# Maturing a Nanobody Against a Knr4/Smi1-like Protein, One Substitution at a Time

The target is a Knr4/Smi1-like domain-containing protein from Bacillota.

Target sequence: MELLTIDQIISIIEEETLGIDSEIREGIVLNQTELPVSELDRLKKQLQIQDLDAIFRKYILAYNWGQVGFLSYQFGYEDGTSLTWLINRNLEYNDYSTLQKRGLIIIANGNPYTILLDCQFGAVYALDAEMTYDEKIWLAPDFLVFVRAMGTTQSAVWKGCESDFIHLMTRIGHASSLIFWQSLVGVYD

Starting nanobody, numbered sequentially along the chain: QVQLQESGGGLVQAGGSLRLSCAASGRTYGIPIMGWFRQAPGKEREFVAAVRMIGGSTYYADSVKGRFTISRDNAKNTVFLQMNSLKPEDTAVYYCAGMRAFRDPRLSDSYSYWGKGTQVTVSS

Co-folded model of the target and the binder:
């Protein structure tokens, strides 16, 4: 098993959700879009970000993330025709000043983790309410690898291949991140 | 293992209201949708309502739209079904259900986890 490409993830979502009403599929189907670069300028200004990882810049503009989620994790929960959802999520966070000082932004939420991205280097982390920021769990080297891993997890659950996915993540990921991936596939019973 | 526990059922007169609760316990990570089904004696189990646990999108069977409201507690993997304007035909055992991965919320086969059910009886 290898990490799926975004195109493969999109194809699998379309196959698995065929025949479901569009209103119910909303936020599961990853739709291509072309947000203007001015949205990145607005994001950087509002969140006081000096630099954004190039991979994050490319992919955050290329798809509508506003209502998209994988399994129990959600990027946005509202209209994704702008980056307003991303700006608001960070500004509404109680500890936003610490995130800003550390060069981190929230890119997704789920149970139990908040998903953070390092603005300068693009690494993706998980943080729960009981952790300090130094205890955050590394998940992926960049946004693209993170999205591919999340989509591959969802495909593995749909196809009943959870063990093969965990084996893959043991091979390519950090040992410390396995608790996140195991929790995501639901292999506790 | 995920365990689902329903509560709040009982006897109520037609036109009345009941609020059902379903608490998920155990390892509850990765439940994208929770929902309610019901089964009257001698009938097939039918879909009532469902909610996405993240994002909050809802879906209802036509027979309950405008009368029933599904909601969730965003911290605790708990869902509620507020049932108003109850009719005798709403009499059934109500089951809470949860998914492992997103599938059609109207289909019972989409759900992997099931509660034991709670009886709702609506008298005329």
């Amino acid at each position: 098993m290898e990490l799926l490409t975004i195109d493969q993830i999109i194809s699998i979502i379309e196959e698995e959700t065929l025949g479901i009403d569009s209103e119910i599929r909303e936020g599961i189907v990853l739709n291509q879009t072309e947000l203007p670069v001015s949205e990145l300028d607005r994001l950087k200004k509002q969140l006081q970000i000096q630099d954004l990882d190039a991979i994050f810049r490319k992919y955050i503009l290329a798809y509508n993330w506003g209502q998209v989620g994988f399994l129990s994790y959600q990027f946005g929960y509202e209209d994704g025709t702008s980056l307003t959802w991303l700006i608001n999520r960070n500004l509404e966070y109680n500890d936003y000043s610490t995130l800003q000082k550390r060069g981190l932004i929230i890119i997704a939420n789920g149970n139990p983790y908040t998903i953070l991205l390092d603005c300068q280097f693009g690494a993706v982390y998980a943080l729960d309410a009981e952790m300090t920021y130094d205890e955050k769990i590394w998940l992926a080297p960049d946004f693209l690898v993170f999205v591919r891993a999340m989509g591959t997890t969802q495909s593995a659950v749909w196809k009943g291949c959870e063990s093969d996915f965990i084996h893959l993540m043991t091979r390519i990921g950090h040992a410390s991140s396995l608790i996140f991936w195991q929790s995501l596939v639901g292999v506790y019973d | 293992q995920v365990q689902l526990q329903e509560s709040g059922g009982g006897l109520v007169q037609a036109g009345g209201s009941l609020r059902l609760s379903c608490a998920a316990s155990g390892r509850t990570y990765g439940i994208p949708i929770m929902g309610w089904f019901r089964q009257a004696p001698g009938k097939e189990r039918e879909f009532v309502a469902a909610v996405r646990m993240i994002g909050g999108s809802t879906y209802y069977a036509d027979s309950v739209k405008g009368r029933f409201t599904i909601s969730r507690d965003n911290a605790k993997n708990t869902v509620f079904l507020q049932m108003n304007s109850l009719k005798p035909e709403d009499t059934a055992v109500y089951y809470c259900a949860g998914m492992r991965a997103f599938r059609d919320p109207r289909l019972s086969d989409s759900y992997s986890y099931w509660g034991k059910g709670t009886q709702v009886t609506v008298s005329s």

Every structure and every change in affinity described below was computed by a prediction model, and none has been confirmed by experiment.

## 1. P105→R in CDR3

The first variant replaced the proline at position 105, late in the nanobody's long CDR3 loop, with arginine. Predicted affinity decreased sharply, so the starting design remained the incumbent. P105 had rested against the target's I24, a greasy side chain. With R105 in place, the model could no longer settle on a reliable binding arrangement. A likely reason is that a long, charged side chain is a poor replacement for a compact, nonpolar one beside isoleucine.

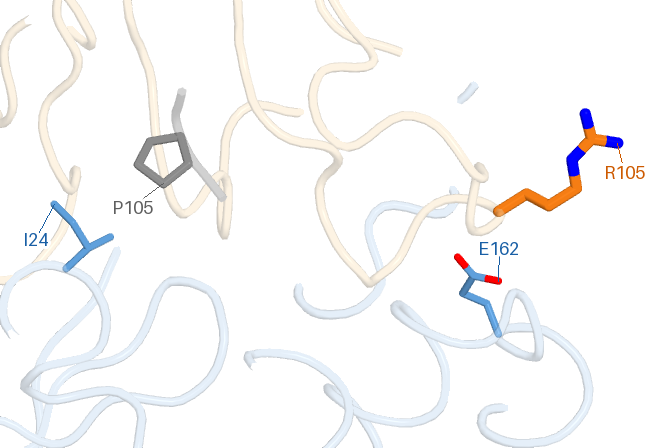
P105→R laid onto the earlier design's pose, with the old side chain in gray, the new one in orange and the target's I24 and E162 in blue. The close-ups each come from a single predicted structure, whose polar contacts are dashed; the text goes by what most predictions agree on, which may be fewer bonds.

## 2. D104→P in CDR3

Next door, the substitution at position 104 exchanged aspartate for proline. This too brought a large decrease in predicted affinity, and the starting design stayed in place. D104 had lain against the target's I20. The variant gave no trustworthy placement on the target, so no replacement contacts can be read. Proline restricts the backbone as well as removing the acid, and that stiffness may have disturbed the loop.

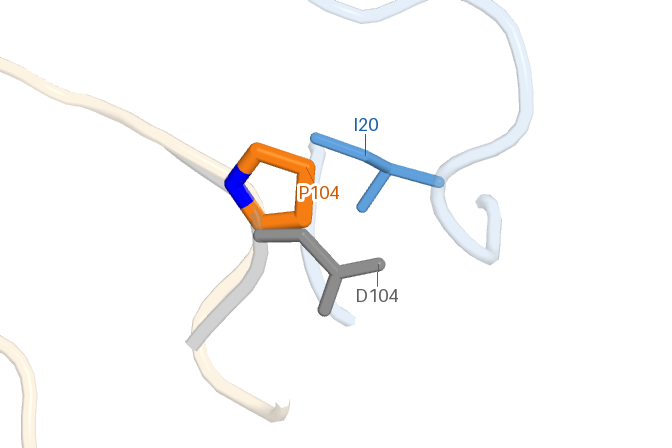
D104→P laid onto the earlier design's pose, with the target's I20.

## 3. R100→W in CDR3

Position 100 lies near the start of the CDR3 contact region, and here arginine became tryptophan. Predicted affinity dropped by a wide margin; the incumbent was unchanged. R100 had formed a salt bridge with the target's E162, and its side chain had also hydrogen-bonded to the backbone of the target's V185. Tryptophan is large and aromatic but carries no positive charge, so it could not replace the salt bridge. That loss probably contributed to the model's failure to find a dependable pose.

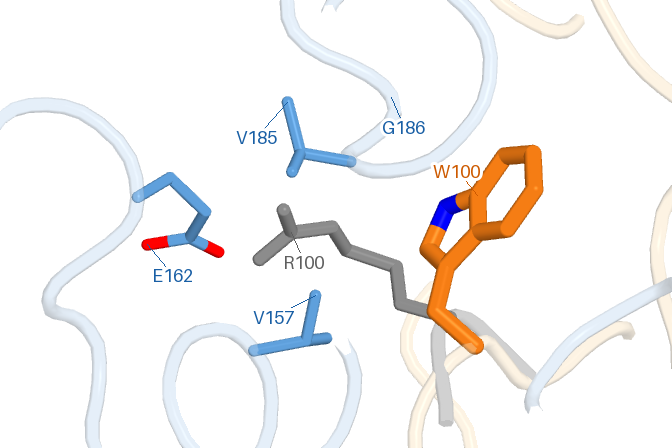
R100→W laid onto the earlier design's pose, with the target's V157, E162, V185 and G186.

## 4. S57→K in CDR2

This variant moved to CDR2, where serine 57 was replaced by lysine. Predicted affinity increased, and K57 was carried forward in a new incumbent. S57 had made no consistent contact with the target. K57 formed a salt bridge with the target's E26, while its side chain hydrogen-bonded to the backbone of E23. The simplest inference is that a long, positively charged side chain suits this acidic stretch of the target, which a short, neutral serine could not exploit.

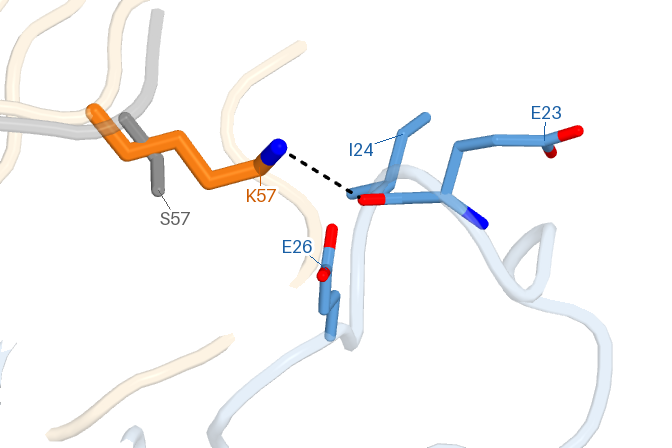
S57→K, with the target's E23, I24 and E26.

## 5. A101→V in CDR3

With K57 retained, the substitution at position 101 enlarged alanine to valine. The result was a steep decrease in predicted affinity, and the K57 design held its place. A101 had sat against the target's V157. Valine is also nonpolar, so a loss of greasy character does not account for the result. Its extra bulk may have been too much for the space, although with no reliable pose for the variant, a clash cannot be confirmed.

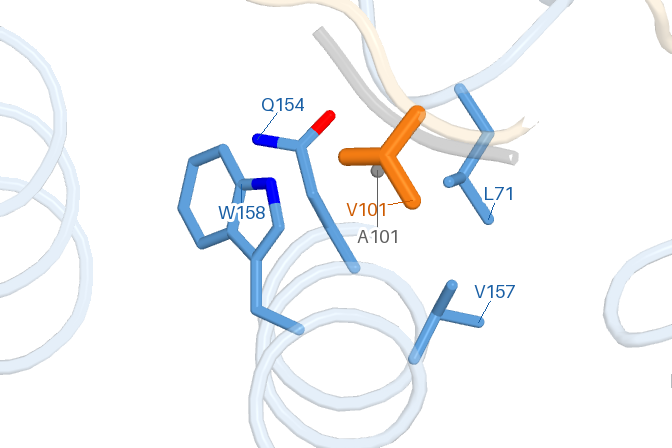
A101→V laid onto the earlier design's pose, with the target's L71, Q154, V157 and W158.

## 6. G30→N in CDR1

In CDR1, glycine 30 gave way to asparagine. Predicted affinity increased, making the design with K57 and N30 the new incumbent. G30 had come only marginally close to the target's S72, N111 and L184. N30 lay against L71 and L184, and its side chain hydrogen-bonded to S72 and to the backbones of S72 and L184. Elsewhere, the backbone of the nanobody's N74 gained a hydrogen bond to the target's N111, and F102 gained contact with R25. Asparagine's polar side chain, which glycine lacks, plausibly explains much of the local gain.

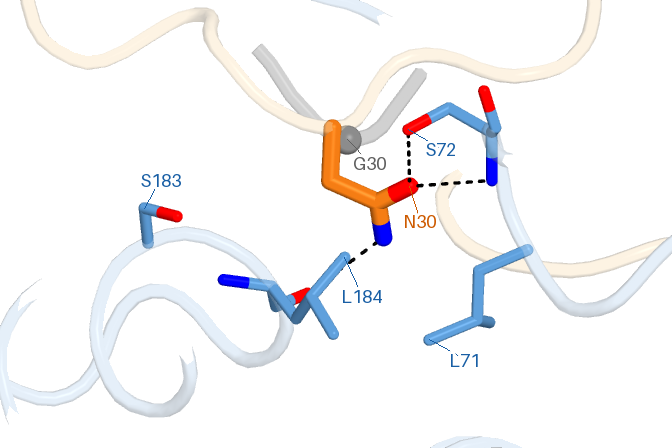
G30→N, with the target's L71, S72, S183 and L184.

## 7. F102→A in CDR3

At position 102, in the middle of the CDR3 contacts, phenylalanine was cut back to alanine. Predicted affinity decreased greatly, and the incumbent kept F102. That aromatic ring had nestled among the target's T17, I24, R25 and I28, while the residue's backbone hydrogen-bonded to W158. The shortened variant had no pose the model trusted. Losing so much nonpolar surface is the probable cause, since alanine's single methyl group cannot cover the same area.

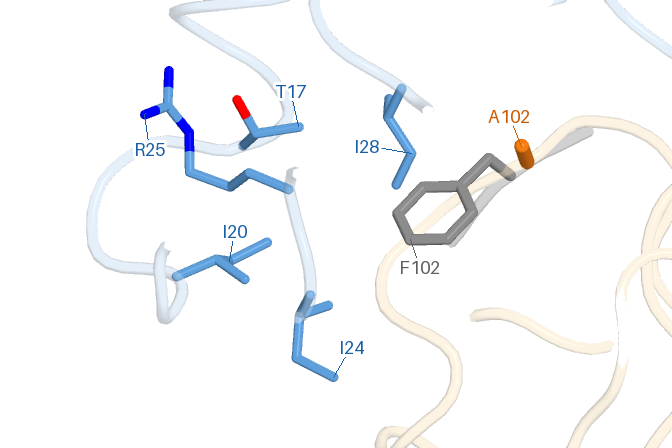
F102→A laid onto the earlier design's pose, with the target's T17, I20, I24, R25 and I28.

## 8. R103→W in CDR3

The adjacent arginine, R103, was exchanged for tryptophan. Here again predicted affinity fell heavily, leaving the incumbent as it was. In that design, the R103 side chain hydrogen-bonded to the backbone of the target's W158. The variant yielded no binding arrangement worth interpreting. Tryptophan has more aromatic surface but lacks arginine's charge and much of its hydrogen-bonding capacity, which may be what this position needs.

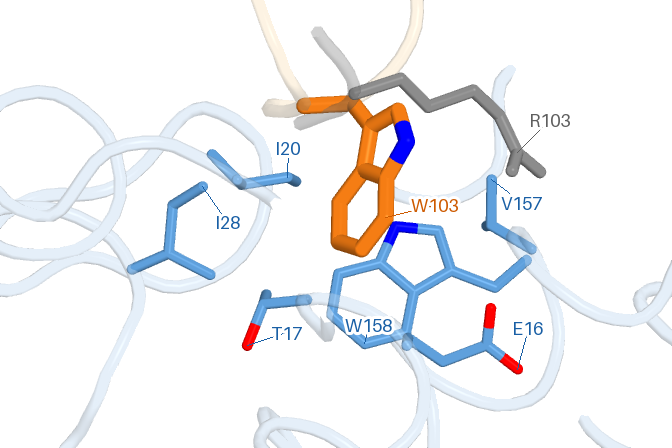
R103→W laid onto the earlier design's pose, with the target's E16, T17, I20, I28, V157 and W158.

## 9. R52→H in CDR2

Back in CDR2, arginine 52 became histidine. A marked decrease in predicted affinity followed, and R52 stayed in the incumbent. Its side chain had hydrogen-bonded to the backbone of the target's E26 and rested against I28. No confident placement emerged for H52. Histidine is shorter than arginine and mostly uncharged near neutral pH, so it may have lacked the reach or charge to do the same work.

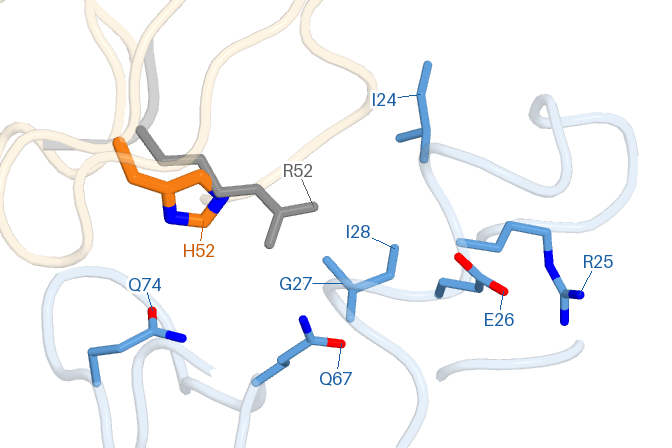
R52→H laid onto the earlier design's pose, with the target's I24, R25, E26, G27, I28, Q67 and Q74.

## 10. N30→Q in CDR1

This variant returned to position 30 and lengthened the newly introduced asparagine to glutamine. Predicted affinity decreased, so N30 was kept. The contacts of N30 with L71, S72 and L184 disappeared, and Q30 instead lay against the target's G186. At a distance, the nanobody's Y59 lost its hydrogen bond to the backbone of I24, and F102 lost contact with I24 and R25. Both side chains end in the same amide group, so polarity alone does not seem to be enough; the extra length may have been unfavorable.

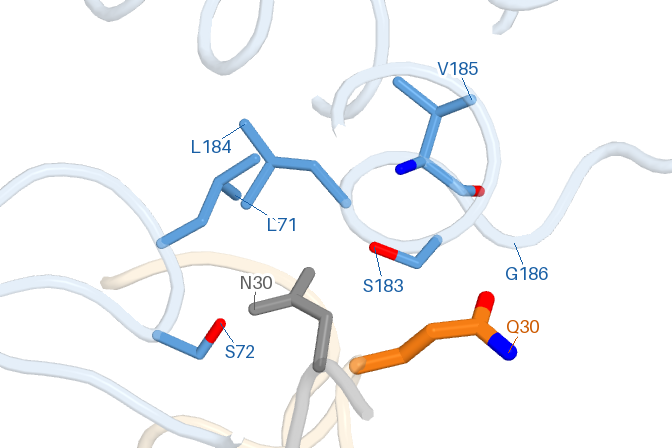
N30→Q, with the target's L71, S72, S183, L184, V185 and G186.

## 11. P32→A in CDR1

Two positions along in CDR1, proline 32 was replaced by alanine. Predicted affinity increased, and A32 joined K57 and N30 in the new incumbent. The contacts do not explain this gain. Both P32 and A32 lay against the target's L71, while N30 lost its hydrogen bond to the backbone of S72, and R52 lost its contacts with E26 and I28. Alanine frees the backbone from proline's constraint, which might have helped the loop settle, but nothing in the contacts demonstrates it.

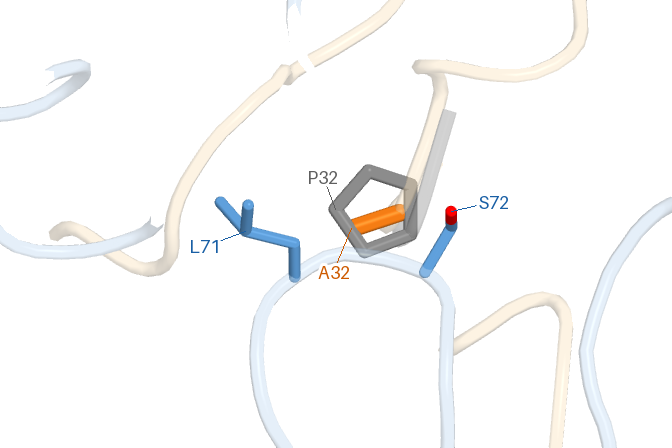
P32→A, with the target's L71 and S72.

## 12. F102→I in CDR3

Position 102 was tested again, this time with isoleucine in place of phenylalanine. Predicted affinity decreased, though less severely than with alanine, and the incumbent did not change. Where F102 had touched T17, I24, R25 and I28, I102 kept only I28, and the backbone hydrogen bond to W158 was gone. The nanobody's R100 also lost its hydrogen bond to the backbone of V185, and N77 lost one to N111; I54 gained contact with N109. Isoleucine is greasy but smaller and not aromatic, so it probably fills this site only in part.

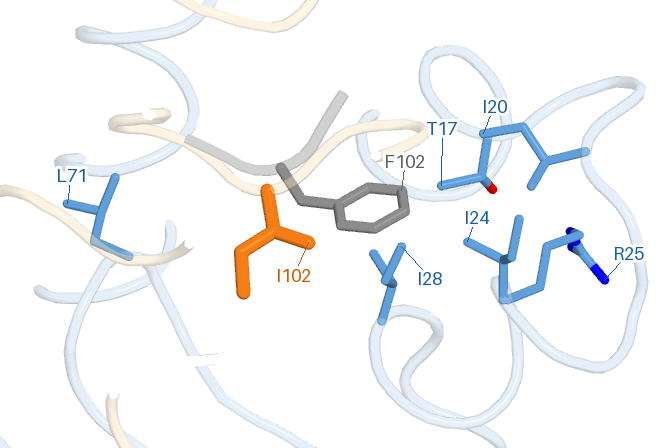
F102→I, with the target's T17, I20, I24, R25, I28 and L71.

## 13. D104→E in CDR3

Aspartate 104 was lengthened to glutamate. Predicted affinity was essentially unchanged, and the incumbent retained D104. Both acids lay against the target's I20. In the variant, the nanobody's R52 regained its side-chain hydrogen bond to the backbone of E26 and its contact with I28, yet this brought no clear benefit. The two side chains share a negative charge and differ little in size, which fits the neutral result.

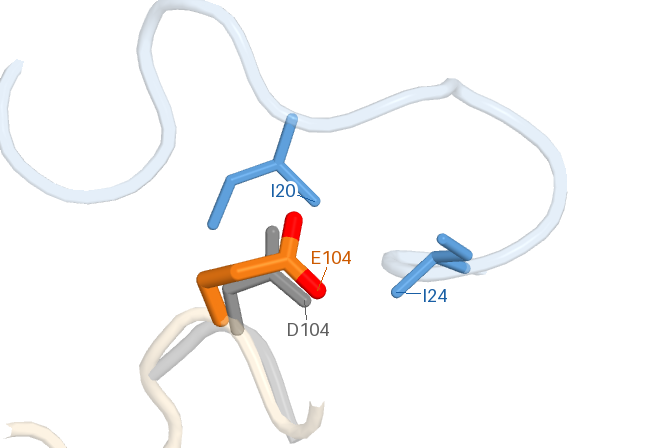
D104→E, with the target's I20 and I24.

## 14. T28→D in CDR1

Near the start of CDR1, threonine 28 was changed to aspartate. Predicted affinity decreased, and T28 remained. T28 had made only fleeting contact with the target's N111; D28 came similarly close to S183, G186 and Y188. Meanwhile N30 gained a hydrogen bond to S72 and contact with L184, and R52 gained a hydrogen bond to the backbone of I24. These changes do not explain the decline. One possibility is that the new negative charge found no positively charged partner on the target.

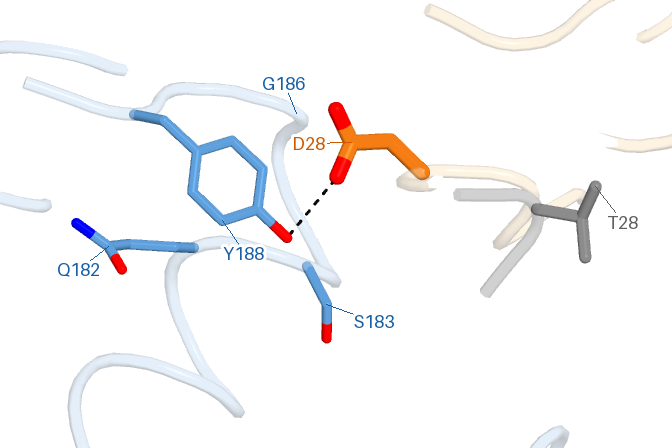
T28→D with the old binder laid onto the new pose, and the target's Q182, S183, G186 and Y188.

## 15. I54→Q in CDR2

In CDR2, isoleucine 54 was replaced by glutamine. Predicted affinity increased, and Q54 was carried forward alongside K57, N30 and A32. I54 had rested against the target's Q74, Y77 and G110. Q54 kept Y77 and G110, exchanged Q74 for N109, and added a hydrogen bond to Y77. The nanobody's R52 also recovered its contacts with E26 and I28. A polar side chain probably suits these largely polar surroundings better than a greasy one, though the recovery at R52 may have contributed.

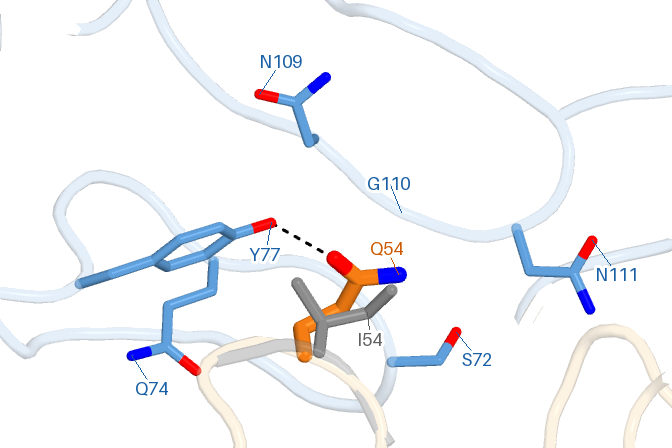
I54→Q, with the target's S72, Q74, Y77, N109, G110 and N111.

## 16. R103→Y in CDR3

Arginine 103 was revisited, now with tyrosine as its replacement. Predicted affinity decreased, and the incumbent kept its arginine. In that design, R103 had formed a salt bridge with the target's E16, hydrogen-bonded through its side chain to the backbone of W158, and lain against W158. Y103 managed only loose contact with E16, I24, I28 and W158. R52 exchanged its E26 and I28 contacts for hydrogen bonds to Q74 and the backbone of G27, while F102 lost T17. Tyrosine, like tryptophan before it, is aromatic but uncharged, so neither could restore the salt bridge.

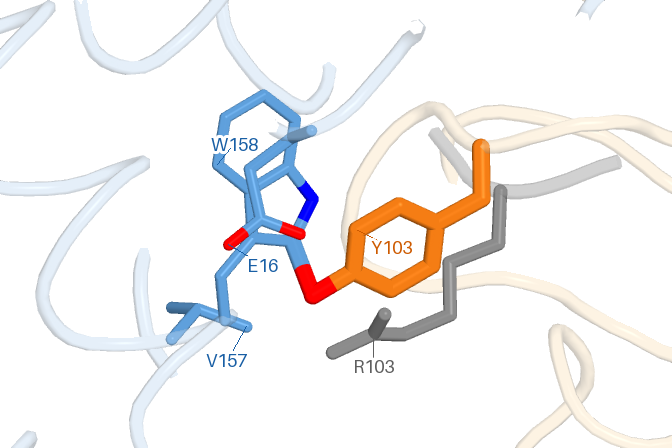
R103→Y, with the target's E16, V157 and W158.

## 17. R27→K in CDR1

At position 27, arginine was swapped for lysine. Predicted affinity stayed about level, and R27 was retained in the incumbent. Both side chains lay against the target's Y188. The nanobody's R103 lost its contact with W158, without a noticeable penalty. Since lysine preserves both the positive charge and much of the length, the similar outcome is unsurprising.

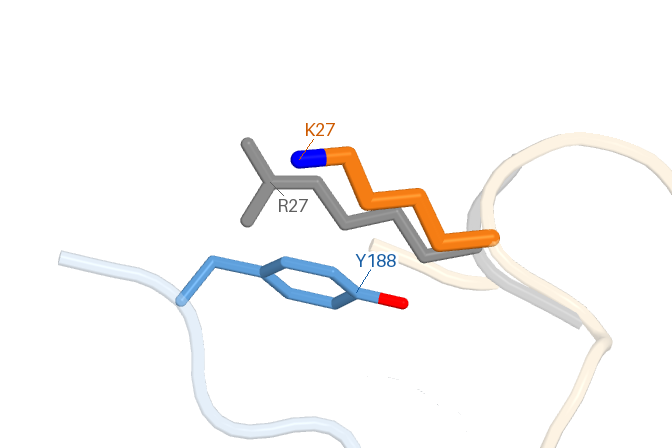
R27→K, with the target's Y188.

## 18. R52→D in CDR2

The last substitution reversed the charge at position 52, from arginine to aspartate. Predicted affinity decreased dramatically, and R52 remained. Its side chain had hydrogen-bonded to the backbones of the target's I24 and E26 and rested against I28. D52 only grazed Q74, and the nanobody's Q54 lost its hydrogen bond to Y77 and its contact with N109. Aspartate is short and negatively charged, a poor match for a site near the target's acidic E23 and E26.

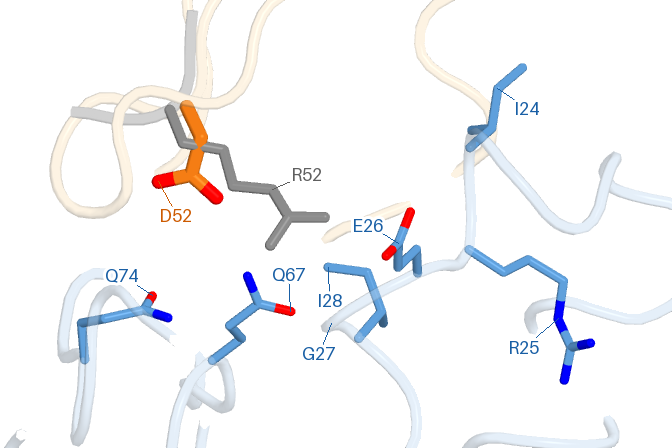
R52→D, with the target's I24, R25, E26, G27, I28, Q67 and Q74.

## The final design

The overall best was the variant that introduced I54→Q. It combined S57→K, G30→N, P32→A and I54→Q, and its predicted affinity was far higher than that of the starting design.

Final nanobody sequence: QVQLQESGGGLVQAGGSLRLSCAASGRTYNIAIMGWFRQAPGKEREFVAAVRMQGGKTYYADSVKGRFTISRDNAKNTVFLQMNSLKPEDTAVYYCAGMRAFRDPRLSDSYSYWGKGTQVTVSS

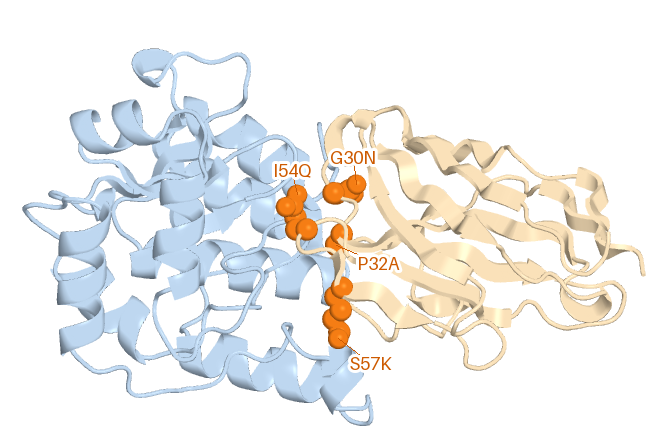
The whole final complex, with the target in pale blue, the nanobody in pale orange and the side chains that differ from the start as orange spheres.

## What this target wants from a binder

The predictions favor positive charge opposite the target's acidic residues. In CDR3, R100 pairs with E162 and R103 with E16, and aromatic replacements at either position lowered predicted affinity. R106 pairs with D21, but no variant tested it. In CDR2, K57 reaches E26 and E23, while R52 is best kept as arginine: both histidine and aspartate were strongly disfavored.

Between these charges, position 102 calls for a large aromatic side chain against T17, I24, R25 and I28. Isoleucine was a partial substitute and alanine a much poorer one. Position 101 favors small alanine over valine, and position 105 favors proline over arginine beside I24. Position 104 tolerates either acid but not proline.

At the edge, glutamine at 54 suits the surroundings of Y77, N109 and G110. Asparagine at 30 outperformed both glycine and glutamine, but its contacts shifted as other substitutions accumulated; in the final model it touches only G186, so its exact role remains uncertain. Alanine at 32 helped for reasons the contacts do not reveal. Lysine can stand in for arginine at 27, whereas aspartate at 28 is best avoided.

For a new design, the predictions favor keeping the CDR3 arginines and F102 intact, and seeking gains at the CDR1 and CDR2 positions where contacts are weak or poorly matched.